# Reviewing a nanobody against a MORN repeat variant

A glycine, the middle one of three in a row, is the most distinctive residue of the site on this target, a MORN repeat variant from Bacteroidota. Structures and effects on binding are all computed, judged from how a modelled interface scores, and none is measured.

Target sequence: MIRVNENDPDLEYAGIDAGGGNMYNYKGEPFTGAIVDLYPNGDLRGLAEFRNGYTDGMQADYYANGQVKEQYYTKYNRMYDSYKFWAESGKLLIHVEHDKNGEVISRFIDKEKSI

Starting nanobody: AVQLQASGGGFVQPGGSLRLSCAASGFSFSNLRMGWFRQAPGKEREFVSYITAFIGSTYYADSVKGRFTISRDNSKNTVYLQMNSLRAEDTATYYCAKPKRFRPSTSESDYAYWGQGTQVTVSS

Modelled complex:
Amino acid sequence: MIRVNENDPDLEYAGIDAGGGNMYNYKGEPFTGAIVDLYPNGDLRGLAEFRNGYTDGMQADYYANGQVKEQYYTKYNRMYDSYKFWAESGKLLIHVEHDKNGEVISRFIDKEKSI
Amino acid sequence: AVQLQASGGGFVQPGGSLRLSCAASGFSFSNLRMGWFRQAPGKEREFVSYITAFIGSTYYADSVKGRFTISRDNSKNTVYLQMNSLRAEDTATYYCAKPKRFRPSTSESDYAYWGQGTQVTVSS
């Protein structure tokens, strides 16, 4: 899978789809691959997977210490399967599961985060 | 068609509070990353606050930290900006916009779908 930095001049914002999800072209074609964002030291800060211009696959953010902060999966710019959010310590604070139709089937929210 | 519309502005005395709303018509819940900006007369538009997807991370400009709180209601596709302890320097037109990137950004060029703003006036 090709990885493209978010600042790549060939990465073109292509607007939003009917549900408000961002779309991208790369070198004039609908993008397939991953857009990455890096901390100043070059460590991974964010990653978004795309297929044919839409988010499709893993979407993730990371803390500066390398711990995953937020991770979820999309298909055609729509969240499905799982959503997770962690504290910098690595403690899981939020976990949502979706069925194949995108409906929530279970939800865990740490009381302190959900205030 | 998708739209973003800010509302809830008004006149308030210093120390007062207002709650702004950004209605995200037509957006799916997973696409509710949102930024708030403001523009005072004669000044450039400046970043105020940002919320990531779902419950996600929140970010604030230093000038509003501790006074403003960004939140959202997924059932109404609406993002809120609760503004407390308002000061004269908070007087501005407030806008919400959808970020083009996944990362929070303070640059207005990284945002799209700016609707009409809502005026906040803090005066004695």
């Amino acid at each position: 899978m090709i990885r493209v930095n978010e600042n790549d001049p060939d990465l073109e914002y292509a607007g939003i789809d009917a549900g408000g999800g961002n779309m991208y072209n790369y070198k004039g074609e609908p993008f397939t691959g991953a857009i990455v964002d890096l901390y100043p030291n070059g460590d991974l800060r964010g990653l978004a997977e795309f297929r044919n211009g839409y988010t499709d696959g893993m979407q993730a953010d990371y803390y500066a210490n390398g711990q995953v902060k937020e991770q979820y999966y999309t298909k055609y710019n729509r969240m499905y399967d799982s959503y997770k959010f962690w504290a910098e310590s690595g403690k899981l604070l939020i976990h949502v599961e979706h069925d194949k139709n995108g409906e929530v089937i279970s939800r865990f929210i740490d009381k302190e985060k959900s205030i | 068609a998708v739209q973003l519309q800010a509302s809830g502005g008004g006149f308030v005395q210093p120390g007062g509070s207002l709650r702004l709303s950004c209605a995200a018509s037509g957006f799916s819940f997973s696409n509710l990353r949102m930024g708030w900006f403001r523009q005072a007369p004669g000044k450039e538009r400046e970043f105020v606050s940002y919320i990531t997807a779902f419950i996600g991370s929140t970010y604030y400009a230093d000038s509003v930290k501790g006074r403003f709180t960004i939140s959202r209601d997924n059932s109404k596709n609406t993002v809120y900006l609760q503004m407390n302890s308002l000061r004269a320097e908070d007087t501005a037109t407030y806008y919400c916009a959808k970020p083009k990137r996944f990362r929070p950004s303070t640059s207005e060029s990284d945002y799209a779908y700016w609707g009409q703003g809502t005026q906040v006036t803090v005066s004695s």

Numbering runs sequentially along each chain, with no antibody scheme, making that glycine the target's Gly20. Initially, the binder's CDR1 lies against target Ile16 and Gly20, CDR2 meets target Tyr83, Ile94 and Val96, and CDR3 spans a surface that includes target Tyr13, Asn22 and Ala48. Each round alters the incumbent, the best design so far.

## Round 1: F102I

F102I, in CDR3, scores below the starting design. The binder's Phe102 rests on Ala48 in a target strand. Isoleucine keeps the hydrophobic character but replaces a flat ring with a branched chain, and the variant cannot be placed reliably on the target.

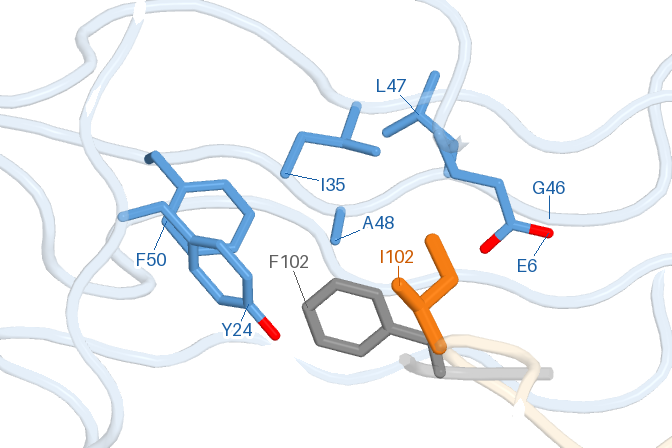
F102I, with the old side chain in gray, the new one in orange, and target residues including Ile35, Ala48 and Phe50 in blue. Each close-up shows one of several predicted models, with close polar atoms joined by dashes; a bond that most other predictions lack is treated as absent in the text.

## Round 2: K100N

K100N, in CDR3, leaves predicted affinity about the same and is not kept. Asparagine retains the contact with target Tyr13 and the backbone hydrogen bond to target Tyr24, but loses the one to Asn22. Binder Phe102 gains contacts with target Glu6 and Ile35, which may compensate.

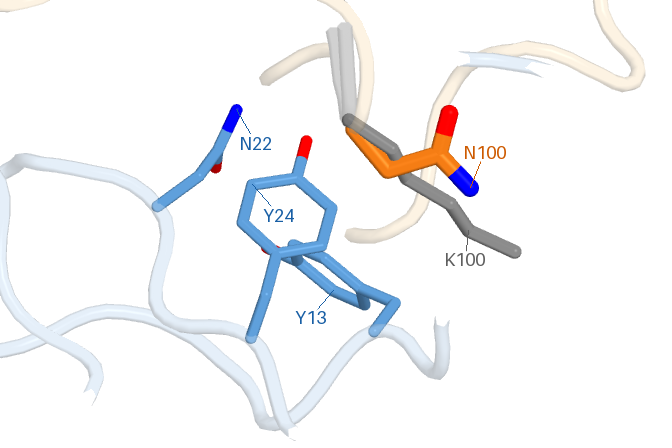
K100N beside target Tyr13, Asn22 and Tyr24.

## Round 3: I55V

The predicted effect of I55V, in CDR2, is neutral, so the incumbent stays. The shorter valine still reaches target Ile94. As the pose shifts, binder Arg103 meets target Glu6, while binder Val2 and Phe54 part from target Ile16 and Val96, respectively.

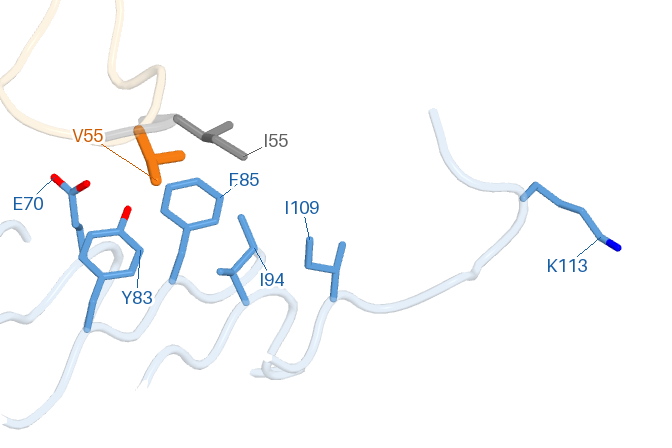
I55V with target residues including Tyr83, Phe85 and Ile94.

## Round 4: F29L

F29L, in CDR1, scores level with the incumbent and is set aside. Neither side chain touches the target consistently. A new hydrogen bond from binder Tyr113 to the backbone of target Ile16 brings no evident benefit.

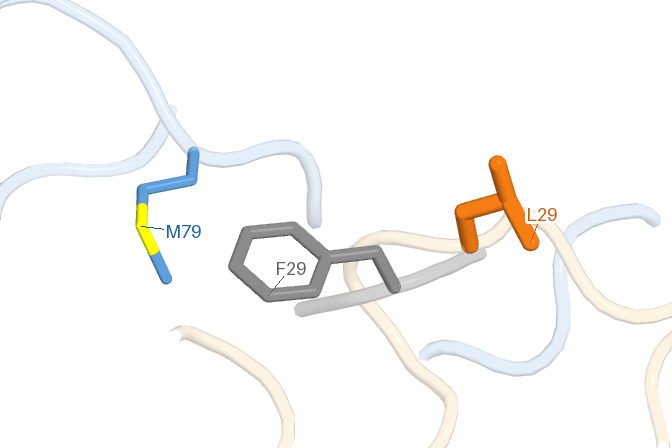
F29L shown with target Met79.

## Round 5: S28N and F102M

Together, S28N in CDR1 and F102M in CDR3 make a poorer predicted binder. The incumbent's Ser28 only grazes target Gly19, while its Phe102 leans on target Ala48. Flexible methionine may replace a rigid ring poorly, but the variant has no dependable pose and neither substitution is tested separately.

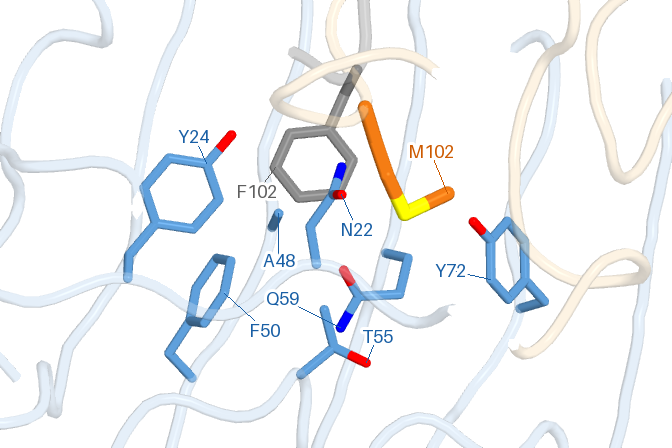
F102M laid onto the incumbent's pose, near target Tyr24, Ala48 and Phe50.

## Round 6: F102W and R103H

Predicted affinity is lower with the CDR3 pair F102W and R103H. Binder Arg103 forms a salt bridge with target Asp37, despite lying near the positive target Arg45. Histidine is shorter and mostly neutral, and tryptophan adds bulk where phenylalanine meets target Ala48. Either could hurt, but the variant's placement is too uncertain to tell.

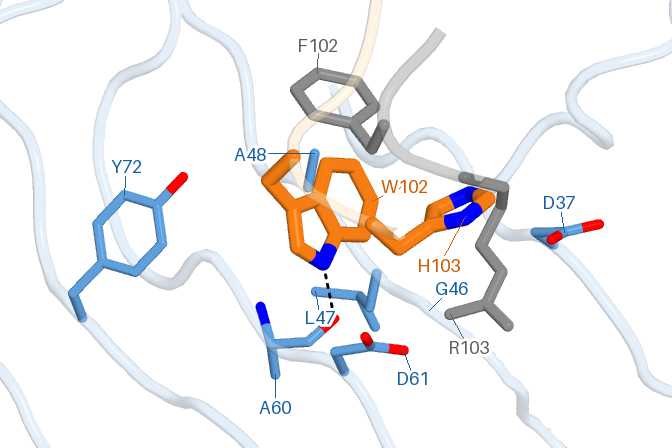
F102W and R103H with target residues including Asp37, Ala48 and Asp61.

## Round 7: N31Y and K100Y

Combining N31Y in CDR1 with K100Y in CDR3 has a negative predicted effect. The incumbent's Asn31 brushes target Gly19, Gly20 and Asn77. Its Lys100 lies along target Tyr13, with backbone hydrogen bonds to target Asn22 and Tyr24. Aromatic rings might crowd either spot, though no trustworthy pose emerges to confirm this.

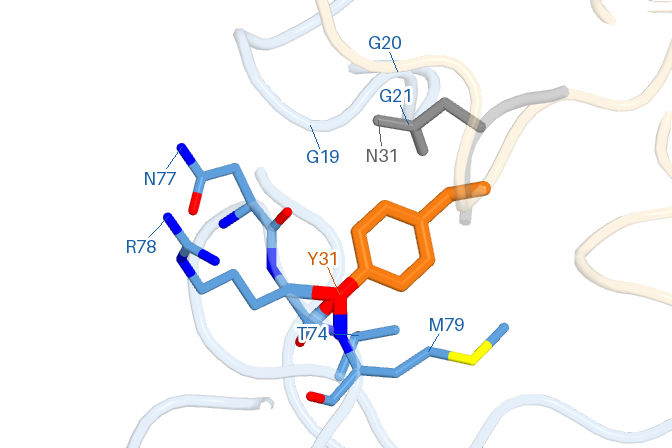
N31Y near target Gly19, Gly20, Gly21 and Asn77.

## Round 8: S30Y

With S30Y in CDR1, predicted affinity is essentially unchanged. Serine skims target Asn77 and Arg78, whereas tyrosine settles against Met79 in the same target loop. There appears to be room for a ring here but little reward, and the substitution is not retained.

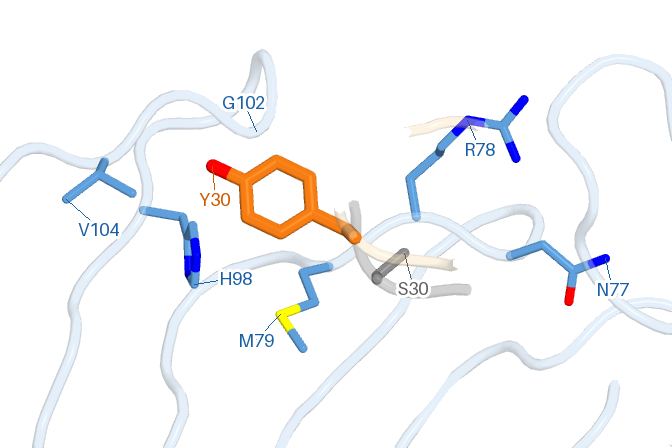
S30Y beside target Asn77, Arg78 and Met79.

## Round 9: T52V

T52V, in CDR2, gives a comparable predicted binder, and the incumbent stands. Exchanging threonine's hydroxyl for a methyl removes a marginal contact with target Glu70. Elsewhere, binder Tyr113 gains a hydrogen bond to the backbone of target Ile16. The hydroxyl seems dispensable in this background.

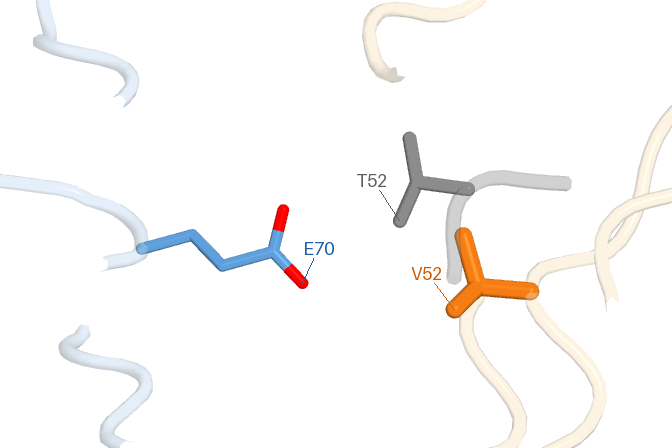
T52V shown with target Glu70.

## Round 10: R101A and F102G

The CDR3 variant carrying R101A and F102G scores below the incumbent. It removes both the arginine that hydrogen-bonds to the backbone of target Glu6 and the ring that covers target Ala48. No reliable pose results. Lost contacts or a floppier loop could be responsible.

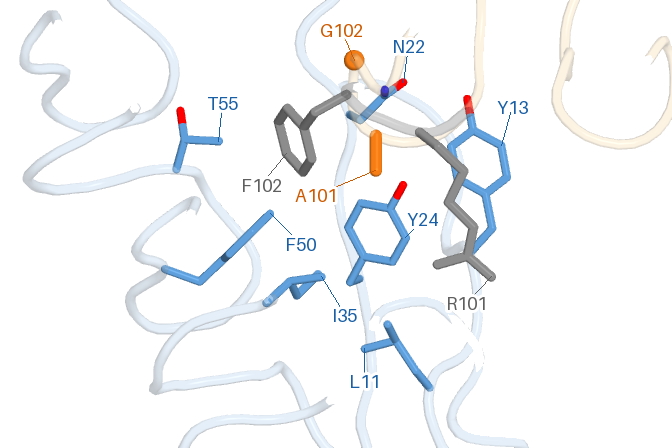
R101A and F102G laid onto the incumbent's pose, near target Asn22, Tyr24 and Ile35.

## Round 11: N31Y and K100F

N31Y paired with K100F lowers predicted affinity. The incumbent's contacts around target Gly19 and Tyr13 cannot be traced in this variant, whose position is unresolved. Dropping the ring hydroxyl at binder position 100 evidently does not rescue the combination from round 7.

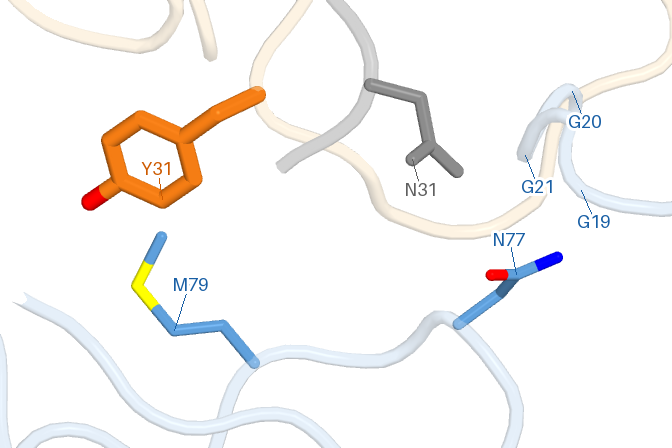
N31Y laid onto the incumbent's pose, beside target Gly19, Gly20 and Asn77.

## Round 12: I55Q and K100F

For I55Q with K100F, the predicted effect is negative. Glutamine puts a polar amide where binder Ile55 meets the hydrophobic target Ile94, and phenylalanine replaces the flexible lysine beside target Tyr13. The variant cannot be docked with confidence, so either change may be at fault.

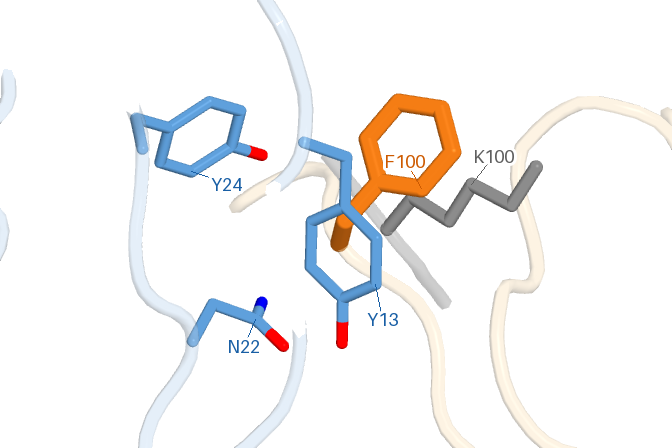
K100F with target Tyr13, Asn22 and Tyr24.

## Round 13: F27T and K100F

F27T and K100F yield a poorer predicted binder. In CDR1, Phe27 covers target Ile16 and Gly20, which the small threonine is unlikely to match, and the new pose is uncertain. Every variant with a ring at binder position 100 has fared worse, suggesting a poor fit, although each carries a second substitution.

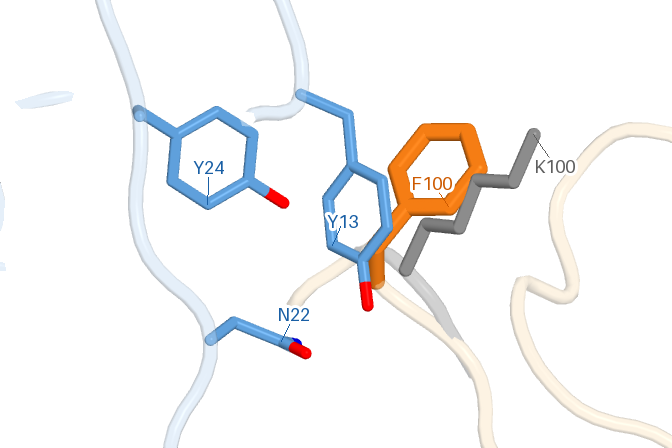
K100F laid onto the incumbent's pose, with target Tyr13, Asn22 and Tyr24.

## Round 14: L32A and F102I

L32A in CDR1 with F102I in CDR3 scores far above the starting design and becomes the incumbent. Where phenylalanine rests on Ala48 alone, Ile102 nestles among target Glu6, Ile35, Val36, Gly46, Leu47, Ala48 and Phe50, and its backbone hydrogen-bonds to Glu6. This largely nonpolar patch suits an aliphatic side chain.

Binder Leu32 has no lasting target contact, while Ala32 lightly meets target Gly19 and Gly20. Binder Ser28 and Asn31 gain backbone-to-backbone hydrogen bonds with target Gly20 and Gly19, respectively, though binder Lys100 loses its bond to target Asn22.

Because F102I alone is unfavorable in round 1, L32A makes the difference when isoleucine is present. The smaller residue plausibly lets CDR1 approach the glycines and CDR3 seat properly. Whether L32A helps by itself is untested.

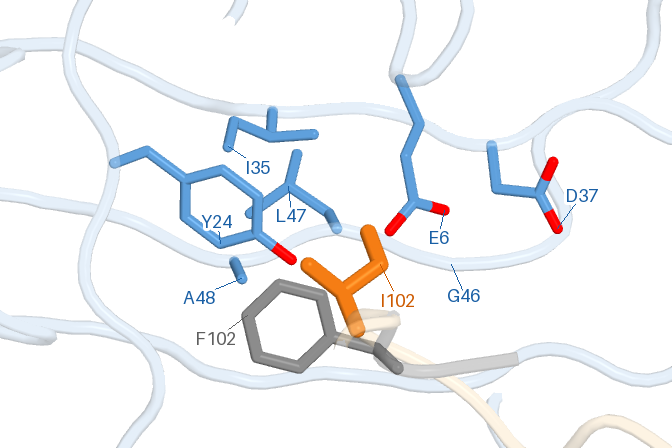
F102I among target residues including Glu6, Ile35, Leu47 and Ala48.

## Round 15: I102V

Predicted affinity drops with I102V, so isoleucine stays. Valine is only one carbon smaller, yet it loses the patch around target Ile35 and Ala48 and makes just glancing contact with target Asp61 and Tyr72. Isoleucine's extra reach appears to help seat the loop.

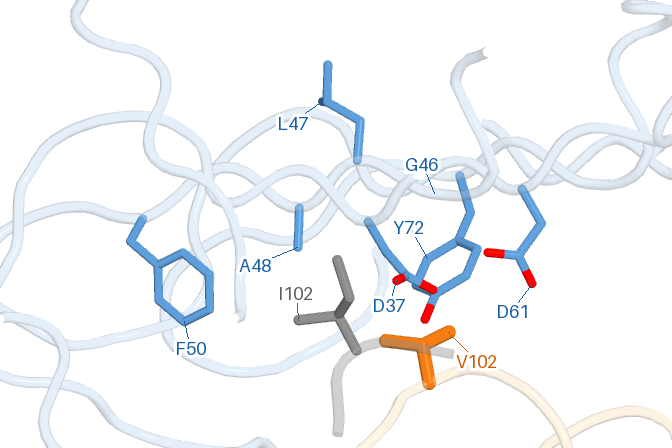
I102V with target residues including Ala48, Asp61 and Tyr72.

## Round 16: F54L and I55V

The CDR2 substitutions F54L and I55V have a strongly negative predicted effect. The incumbent's Phe54 presses against target Met79, Tyr83 and Val96, while its Ile55 just reaches target Tyr83 and Ile94. Shrinking both leaves no credible pose. The neutral result of round 3 points toward the lost ring, but that test uses an earlier background.

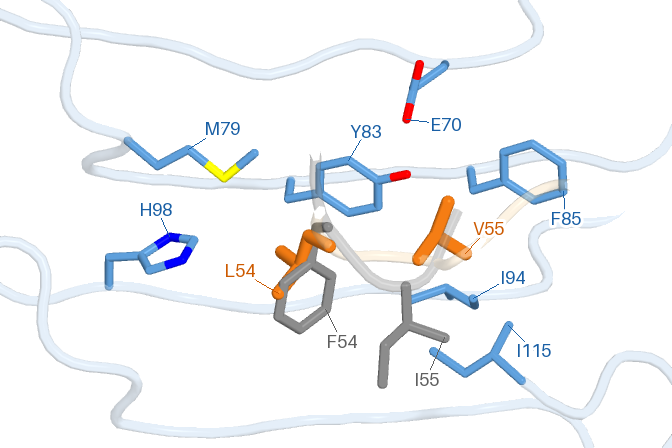
F54L and I55V near target Met79, Tyr83, Phe85 and Ile94.

## Round 17: P99T and R101G

P99T with R101G, both in CDR3, gives a better predicted binder and is carried forward. Pro99's backbone hydrogen bond to target Asn22 gives way to Thr99's faint contact with target Tyr13 and Asn22. Gly101 gives up arginine's contacts with target Glu6 and Asn7, keeps the backbone bond to Asn22 and adds one to target Tyr24.

Elsewhere, binder Asn31 gains contact with target Gly21 and a hydrogen bond to target Asn77, and binder Phe54 reaches target Thr74. Binder Ser30 loses its hydrogen bond to target Gly19, and binder Arg103 its salt bridge with target Asp37. A more pliable loop may fit better overall, but neither substitution can be credited alone.

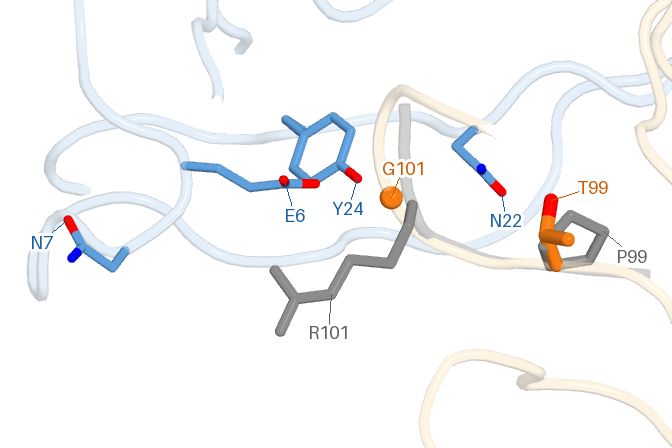
P99T and R101G with target Glu6, Asn7, Asn22 and Tyr24.

## Round 18: F29I

Predicted affinity is higher with F29I, in CDR1, and this variant becomes the incumbent. Phe29 scarcely reaches target Gly19 and Ile29 has no persistent target contact, so the contacts do not explain the gain. An effect on loop shape is possible; the neutral F29L differs in both branching and background.

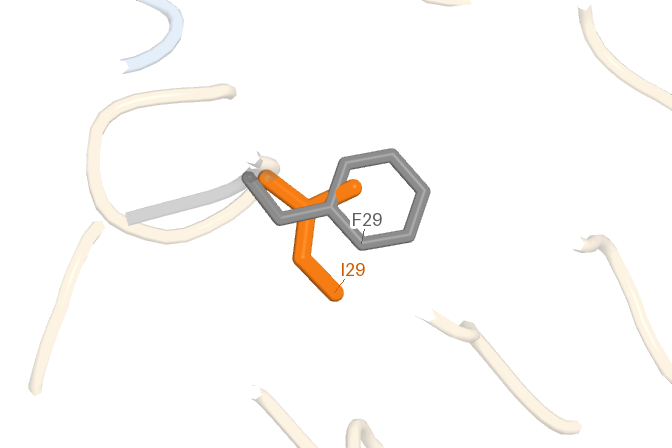
F29I, with no target residue close enough to be drawn.

## Round 19: A32V and R103Y

A32V with R103Y scores far below the incumbent and is dropped. Binder Ala32 sits against target Gly20, where valine may be too bulky. Binder Arg103 lies against target Asp37, Arg45 and Asp61, forming a salt bridge with Asp61 that tyrosine cannot make. The variant has no secure pose, and the two effects cannot be separated.

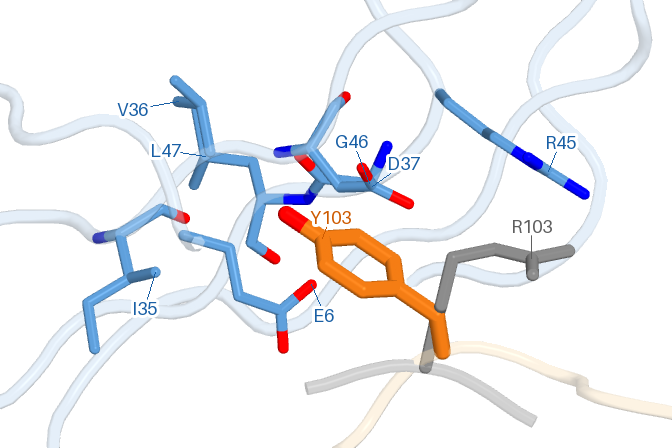
R103Y laid onto the incumbent's pose, near target Glu6, Asp37 and Arg45.

## The resulting design

The best design is that of round 18, carrying F29I, L32A, P99T, R101G and F102I. It scores far above the start, and its interface is predicted with confidence.

Final sequence: AVQLQASGGGFVQPGGSLRLSCAASGFSISNARMGWFRQAPGKEREFVSYITAFIGSTYYADSVKGRFTISRDNSKNTVYLQMNSLRAEDTATYYCAKTKGIRPSTSESDYAYWGQGTQVTVSS

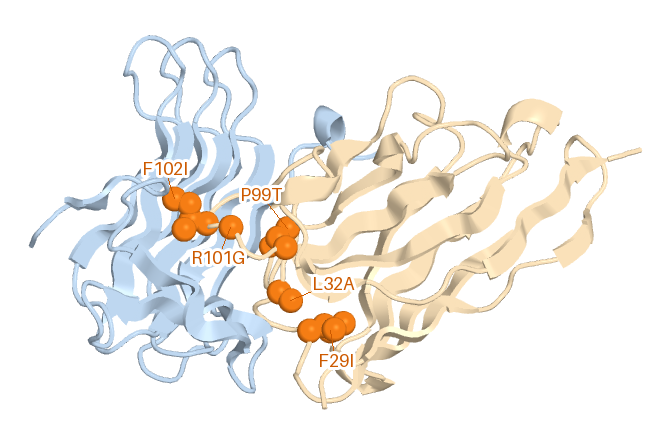
The whole final complex, with the target in pale blue, the binder in pale orange and side chains that differ from the start as orange spheres.

## What this target wants from a binder

The predictions favor isoleucine at binder position 102, filling the patch around target Ile35, Leu47, Ala48 and Phe50, together with a small alanine at position 32 against target Gly20. Treat these as a pair. Beside them, binder Ser28 and Asn31 bond backbone to backbone with target Ala18, Gly19 and Gly20. Isoleucine is also favored at binder position 29, apparently indirectly.

In the final model, the backbone of binder residues 99 to 101 hydrogen-bonds to target Asn22 and Tyr24, with threonine and glycine favored together on either side of Lys100. Binder Arg103 supplies a positive charge for target Asp61. Binder Val2, Phe27, Lys98 and Tyr113 surround target Ile16. In CDR2, the models favor an aromatic Phe54 against target Tyr72, Thr74 and Met79, and a hydrophobic Ile55 against target Tyr83 and Val96.

The predictions argue against shortening binder Ile102 to valine. On the less direct evidence of paired substitutions, they also disfavor rings at binder positions 31 and 100, shrinking positions 54 and 55 together, and enlarging Ala32 while removing the charge of Arg103.